Interviewer: The target is general transcription and DNA repair factor IIH subunit TFB5, from Tremellomycetes.

Target sequence: MSADSYNVKITSGVLVTCDSAAKQILLHLDSMRDGPHKFVIRDVDENRVMVKKEYVEMLKDELQNELEKNTYIQDPDI

Starting minibinder: SVEFIEASPPLAEALRRLLIAVKLGSEKTRRRFKEAVKKLSKEDRETIEAFAIVAAEENGFSPDQRRELMVLLRKVLAEQ

Backbone model:
Amino acid sequence: MSADSYNVKITSGVLVTCDSAAKQILLHLDSMRDGPHKFVIRDVDENRVMVKKEYVEMLKDELQNELEKNTYIQDPDI
Amino acid sequence: SVEFIEASPPLAEALRRLLIAVKLGSEKTRRRFKEAVKKLSKEDRETIEAFAIVAAEENGFSPDQRRELMVLLRKVLAEQ
């Protein structure tokens, strides 16, 4: 039996590393999408999520916008 | 603080060899996996565990196979 003939699947997803706040926003954005438009492949752990490659550029923009919306300015120095 | 990381070709090859080594369990397949790990960049070595978790799940690995996969992966990474 040849190791080279054994079929395995390797997903071409993109790993997103982020803090827990950013991750919750990411998962929330995904929960709002219909099945064909979902972008999360796998919730890996508290700081890492695998997403579909075709959504990466859109996600960069949307995640940035959501993080800006969720930033509180409670100190004038901020 | 948000990074988007794609699996490089060497990382994808190492993942494939890892899965095969766990499924077949032969010294030959483990040696091929070890050789593939030698080609990984520092960034690849830092991310391969995350990709491996997903790959094992997508290939239907049992909980025991997933544990064996992680043990083998971490052992080989530590040898580098």

Designer: All structures and binding effects here are predicted rather than measured.

Interviewer: What does the binder mutant F4I/A12M/L24F do?

Designer: It is predicted to bind about as well as the starting design, which stays. On the binder's first strand, isoleucine loses phenylalanine's contacts with target V16 and L59. In the first helix, M12 rests against target I10, and F24 trades target M1 for S2, A3 and Y6. Gains may offset losses.

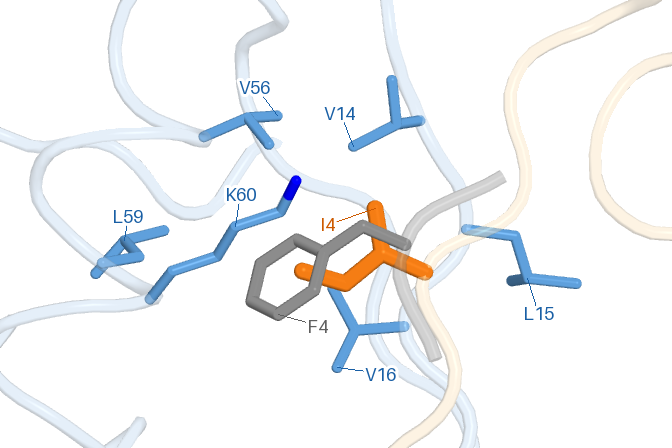
F4I near target V14, V16 and L59, with the old side chain gray, the new one orange and target residues blue. Here and below, any dashes link polar atoms that lie close in one sampled model; the discussion ignores those that don't recur across predictions.

Interviewer: And F4D alone?

Designer: That is expected to hurt greatly. Binder F4 lies against target V14, V16, V56, L59 and K60, whereas the mutant has no reliable placement. This largely hydrophobic patch probably suits a small, charged side chain poorly.

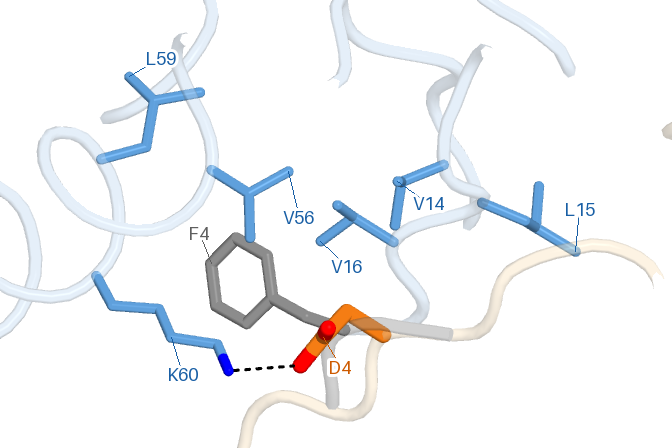
F4D beside target V14, V16, V56, L59 and K60.

Interviewer: How about K23M/I53W/E58S?

Designer: Predicted binding hardly changes. In the binder's first helix, M23 gains contact with target Y6. In the third, W53 meets target R42, while S58 loses glutamate's hydrogen bond to target T11, so that bond seems dispensable here.

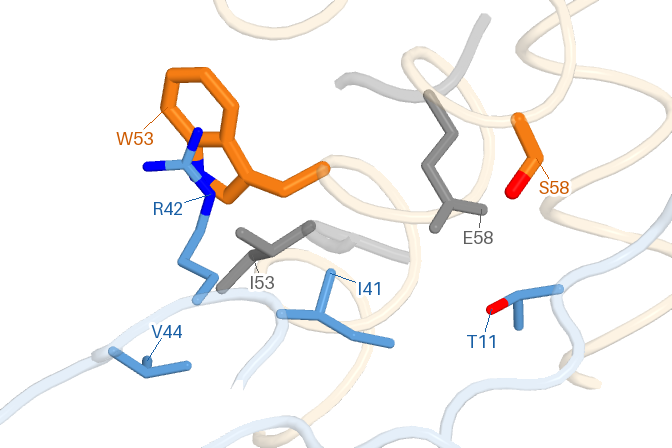
E58S and I53W with target T11, I41, R42 and V44.

Interviewer: What happens with V2K/E6I/E58K?

Designer: It is expected to be a much weaker binder, and its bound arrangement is uncertain. Originally, binder V2 touches target C18 and L63, binder E6 forms a salt bridge with target K53, and binder E58 bonds to target T11. All three change charge, so none can be singled out.

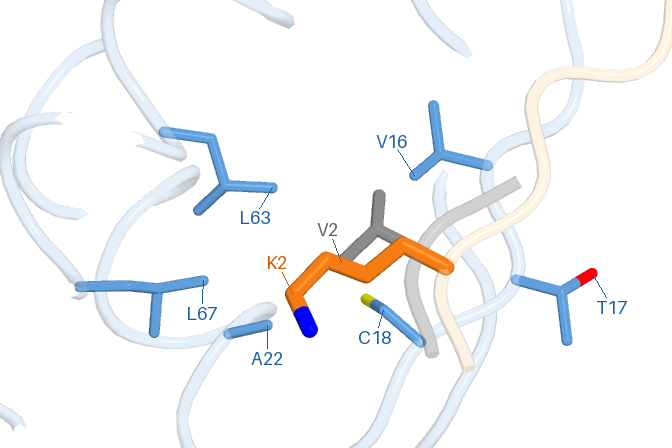
V2K near target C18, A22 and L63.

Interviewer: Next is E3L/K23G/F51D.

Designer: This is predicted to impair binding severely, leaving no trustworthy complex. Binder E3 bonds to target T17 through its backbone, which leucine could also do, and binder K23 has no steady partner. I suspect F51D, which puts a charge where a third-helix ring covers target L15 and M50, though glycine could also loosen the first helix.

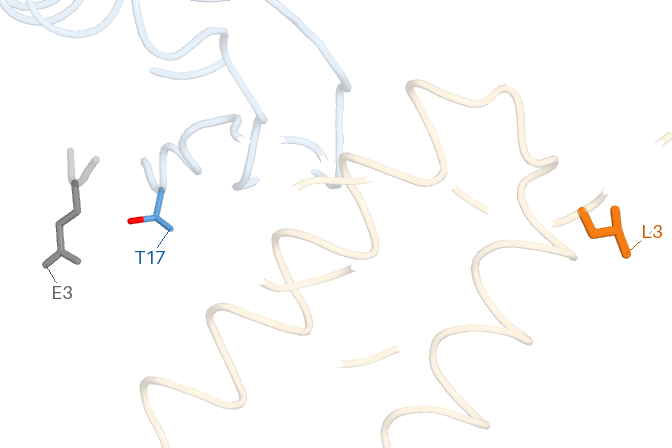
E3L beside target T17, with the mutant laid onto the earlier design's pose.

Interviewer: What about F4D/K23Q/A55G?

Designer: It is predicted to bind worse. Binder D4 forms a salt bridge with target K60 but loses target V16 and L59, apparently a poor exchange. Binder Q23 only grazes the target, and G55 has no stable contact. The contacts leave unclear why the setback is smaller than with F4D alone.

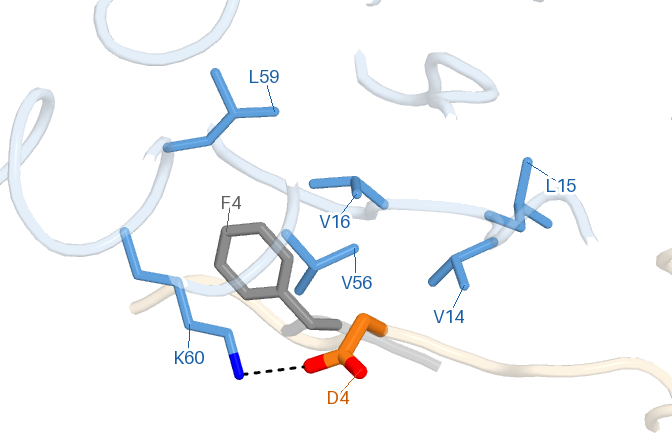
F4D among target V14, V16, V56, L59 and K60.

Interviewer: And I5E/A50T/I53V?

Designer: It is expected to neither help nor hurt. Binder E5 keeps the backbone hydrogen bond to target L15, a strand pairing that needs no particular side chain. In the third helix, T50 swaps target L15 and R48 for M50, and V53 reaches target R42.

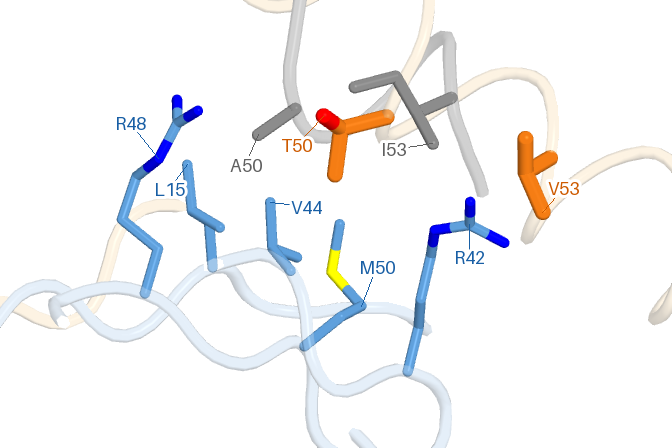
A50T and I53V with target L15, R42, R48 and M50.

Interviewer: How does F4Q fare?

Designer: It is predicted to bind far worse, with no dependable docking. Glutamine is polar but neutral, so aspartate's charge is probably not the whole problem. Both remove the ring that covers the target's valines and L59.

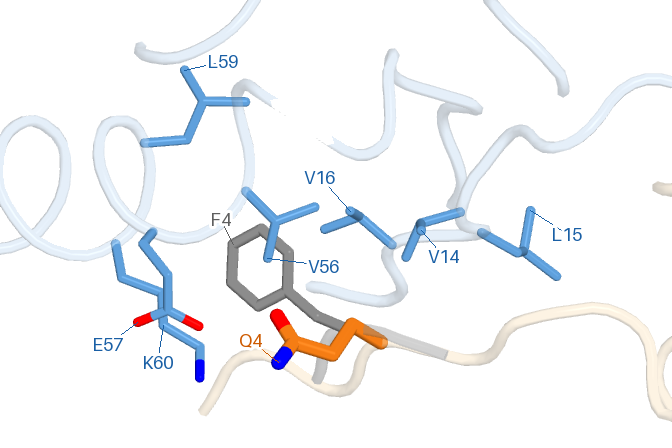
F4Q near target V14, V16, V56 and L59.

Interviewer: What of E6F/A50L/F51I?

Designer: Together they are expected to hurt badly, and the new contacts cannot be read reliably. The binder gives up its charged partner for target K53 and reshapes two neighbors facing target L15. Hydrophobicity alone seems insufficient, but the blame cannot be divided.

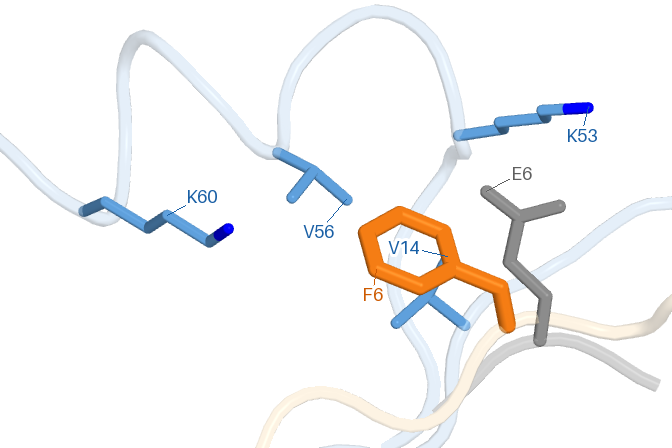
E6F with target V14, K53, V56 and K60.

Interviewer: And S1T/E6W/L15F?

Designer: Binding is predicted to stay about level. In the loop after the binder's strand, W6 loses the salt bridge but lies against target V14, K53 and V56, which may compensate. Binder F15 shifts from target I10 to T11, and binder E58 loses its hydrogen bond there. Binder T1 remains peripheral.

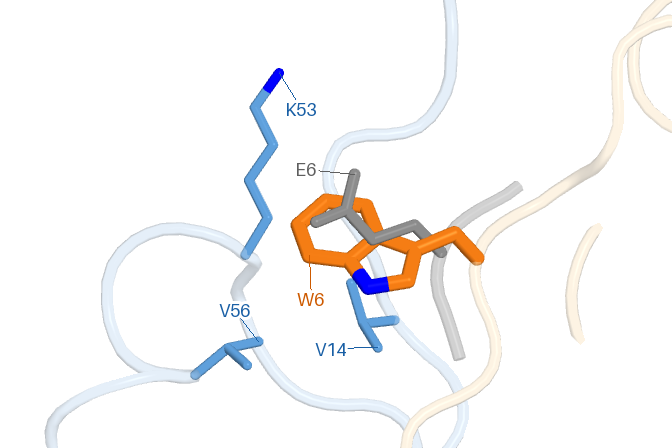
E6W beside target V14, K53 and V56.

Interviewer: What does F51V do by itself?

Designer: It is predicted to impair binding sharply, and no convincing complex emerges. Valine is hydrophobic but probably too short to replace the ring against target L15 and M50. It also favors helices less. The starting sequence remains the best design so far.

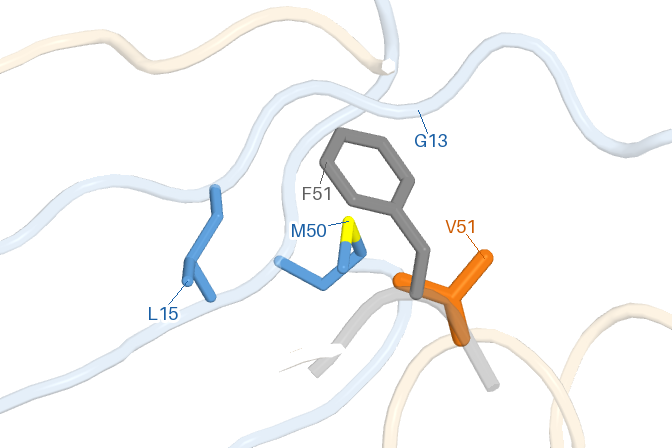
F51V near target G13, L15 and M50.

Interviewer: Next is F4W/K23L/E58K.

Designer: This is expected to be a much stronger binder, and it becomes the best design so far. Binder W4 touches the same target residues as phenylalanine, and its larger ring may fill the patch more fully. Binder L23 brushes target Y6 and V8, while binder K58 exchanges the bond to target T11 for contact with K9. Binder I20 and A50 also gain target V8 and V44, respectively. No substitution earns the credit alone, and all three carry forward.

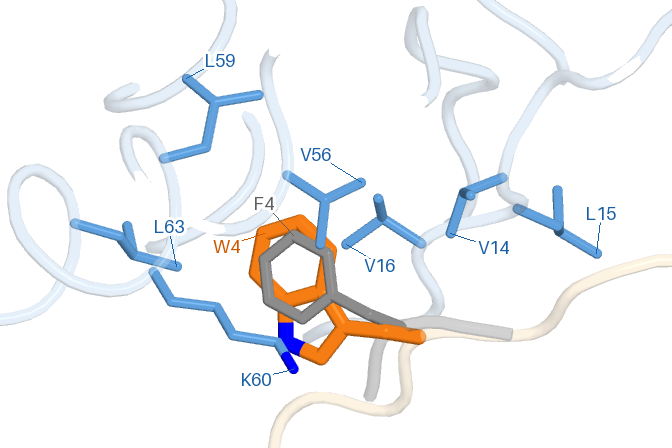
F4W among target V14, V16, V56, L59 and K60.

Interviewer: On that background, what about E3F?

Designer: Predicted binding is essentially unchanged, so E3 stays. The backbone hydrogen bond to target T17 survives, suggesting that the main chain matters most here. Binder I20 loses target V8 without evident cost.

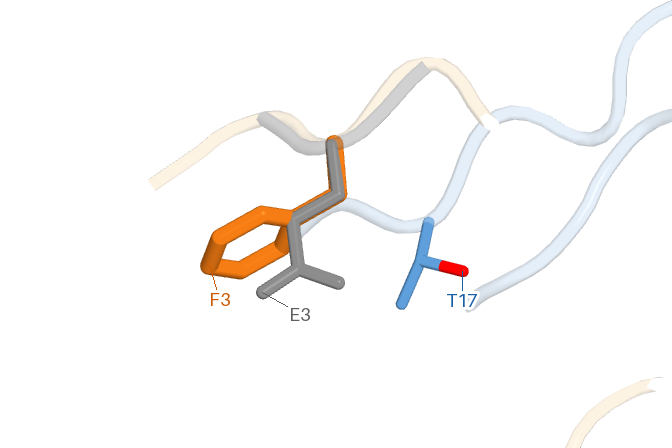
E3F beside target T17.

Interviewer: And F51Y/V54L/E57W, all in the third helix?

Designer: That mutant is predicted to bind much worse. Binder Y51 keeps target M50 but loses L15, perhaps because its hydroxyl suits that surface poorly. Binder L54 trades target R42 for I41, and binder W57 loses the salt bridge to R42 without finding another partner. A new bridge from binder R32 to target D4 apparently cannot compensate.

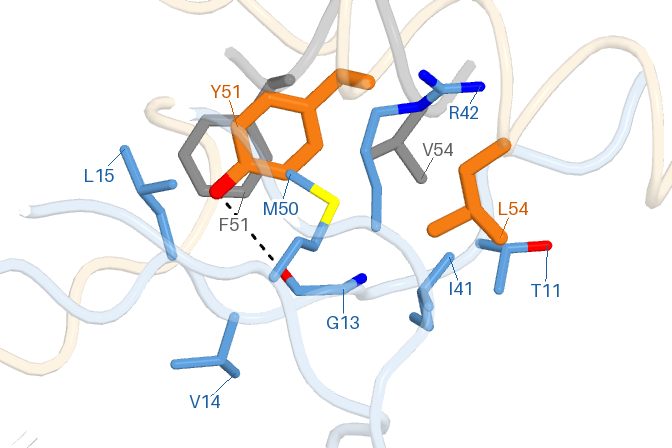
V54L and F51Y with target T11, L15, I41, R42 and M50.

Interviewer: How about W4L/E6D/N59V?

Designer: It is expected to hurt heavily, and the binder's position becomes uncertain. It removes the large strand ring, shortens the acid facing target K53, and replaces the asparagine that hydrogen-bonds to the backbone of target K9. Any of these could contribute.

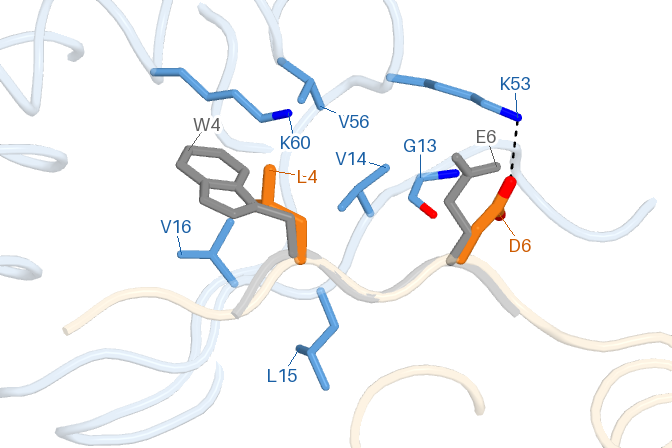
W4L and E6D near target V14, V16, K53, V56 and K60.

Interviewer: What does E57D do?

Designer: It is predicted to improve binding and joins the best design so far. The shorter acid keeps the salt bridge to target R42, and R32, in the binder's second helix, gains one to target D4. Aspartate has less flexibility to lose on pairing, which might explain the benefit, as might the added bridge.

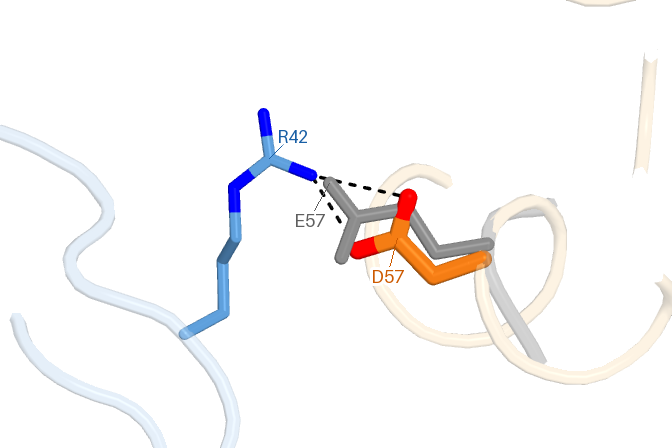
E57D beside target R42.

Interviewer: And E6Y/D57E/K58R?

Designer: It is expected to be a weaker binder. Binder Y6 still touches target V14 and K53 but cannot form the salt bridge. Binder R58 leaves target K9 and only skims T11 and S12. D57E retains the bridge to target R42 yet reverses the previous favorable substitution, so it plausibly shares the blame.

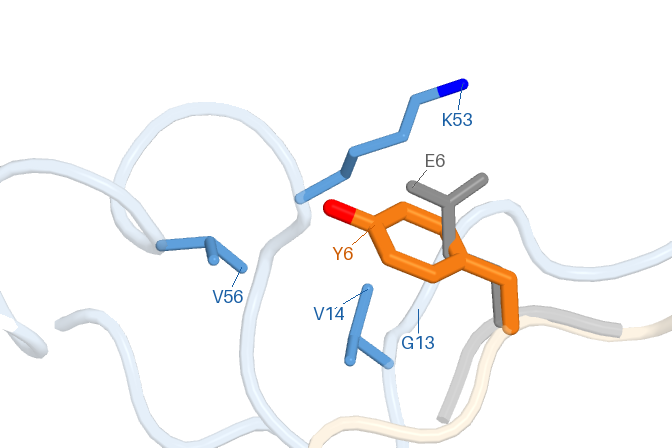
E6Y with target V14, K53 and V56.

Interviewer: What happens with N59D?

Designer: It is predicted to impair binding greatly. Binder N59 nestles against target V8 and K9 and bonds to the K9 backbone, whereas aspartate bonds to target Y6 instead. Asparagine's amide can donate a hydrogen bond and aspartate's carboxylate cannot, a likely cause. Binder E6, R16 and K58 lose packing too.

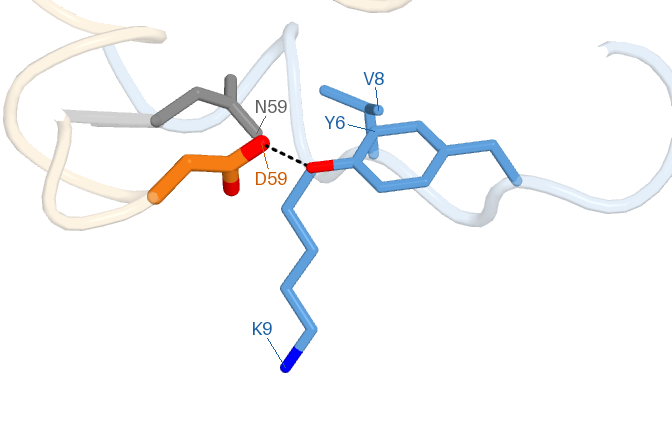
N59D near target Y6, V8 and K9.

Interviewer: And R32A/A50L/K58L?

Designer: This is predicted to bind far worse. Binder A32 loses the salt bridge to target D4. Binder L50 touches target L15 and V44 as alanine does, though its bulk may crowd them. Binder L58 keeps target K9 and adds T11, while binder E6 slips off target V14. The contacts do not settle which change matters most.

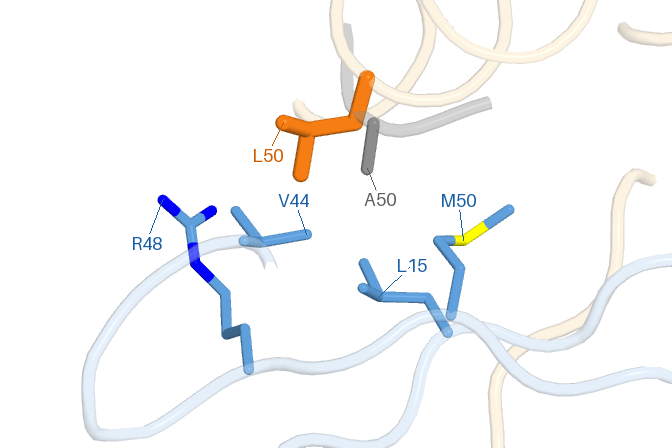
A50L with target L15, V44, R48 and M50.

Interviewer: Which design is best overall?

Designer: The one carrying F4W/K23L/E57D/E58K, which is predicted to bind far better than the start, with a confidently modelled interface.

Its sequence: SVEWIEASPPLAEALRRLLIAVLLGSEKTRRRFKEAVKKLSKEDRETIEAFAIVAADKNGFSPDQRRELMVLLRKVLAEQ

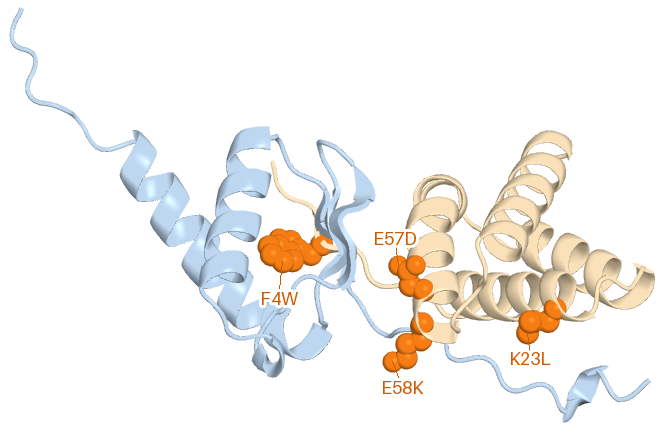
The whole final complex, with the target pale blue, the binder pale orange and side chains that differ from the start as orange spheres.

Interviewer: What does this target want from a binder?

Designer: The predictions favor a strand whose positions 3 and 5 pair with the backbone of target T17 and L15, along with two aromatic anchors. One is binder position 4, tryptophan in the best design, against target V14, V16, V56, L59 and K60. The other is binder F51, against target L15 and M50.

Around these, they favor binder N59 for the target's K9 backbone and binder D57 for target R42. Salt bridges from binder E6 to target K53 and from binder R32 to target D4 may add support. Binder L23 and K58 belong to the best design, though their separate contributions are unknown, and positions 3, 5 and 53 appear tolerant.

They argue against aspartate or glutamine at binder position 4, valine at 51 and aspartate at 59. Every other replacement of F51, and leucine at 50, appears only in combinations predicted to bind far worse, so those also call for caution.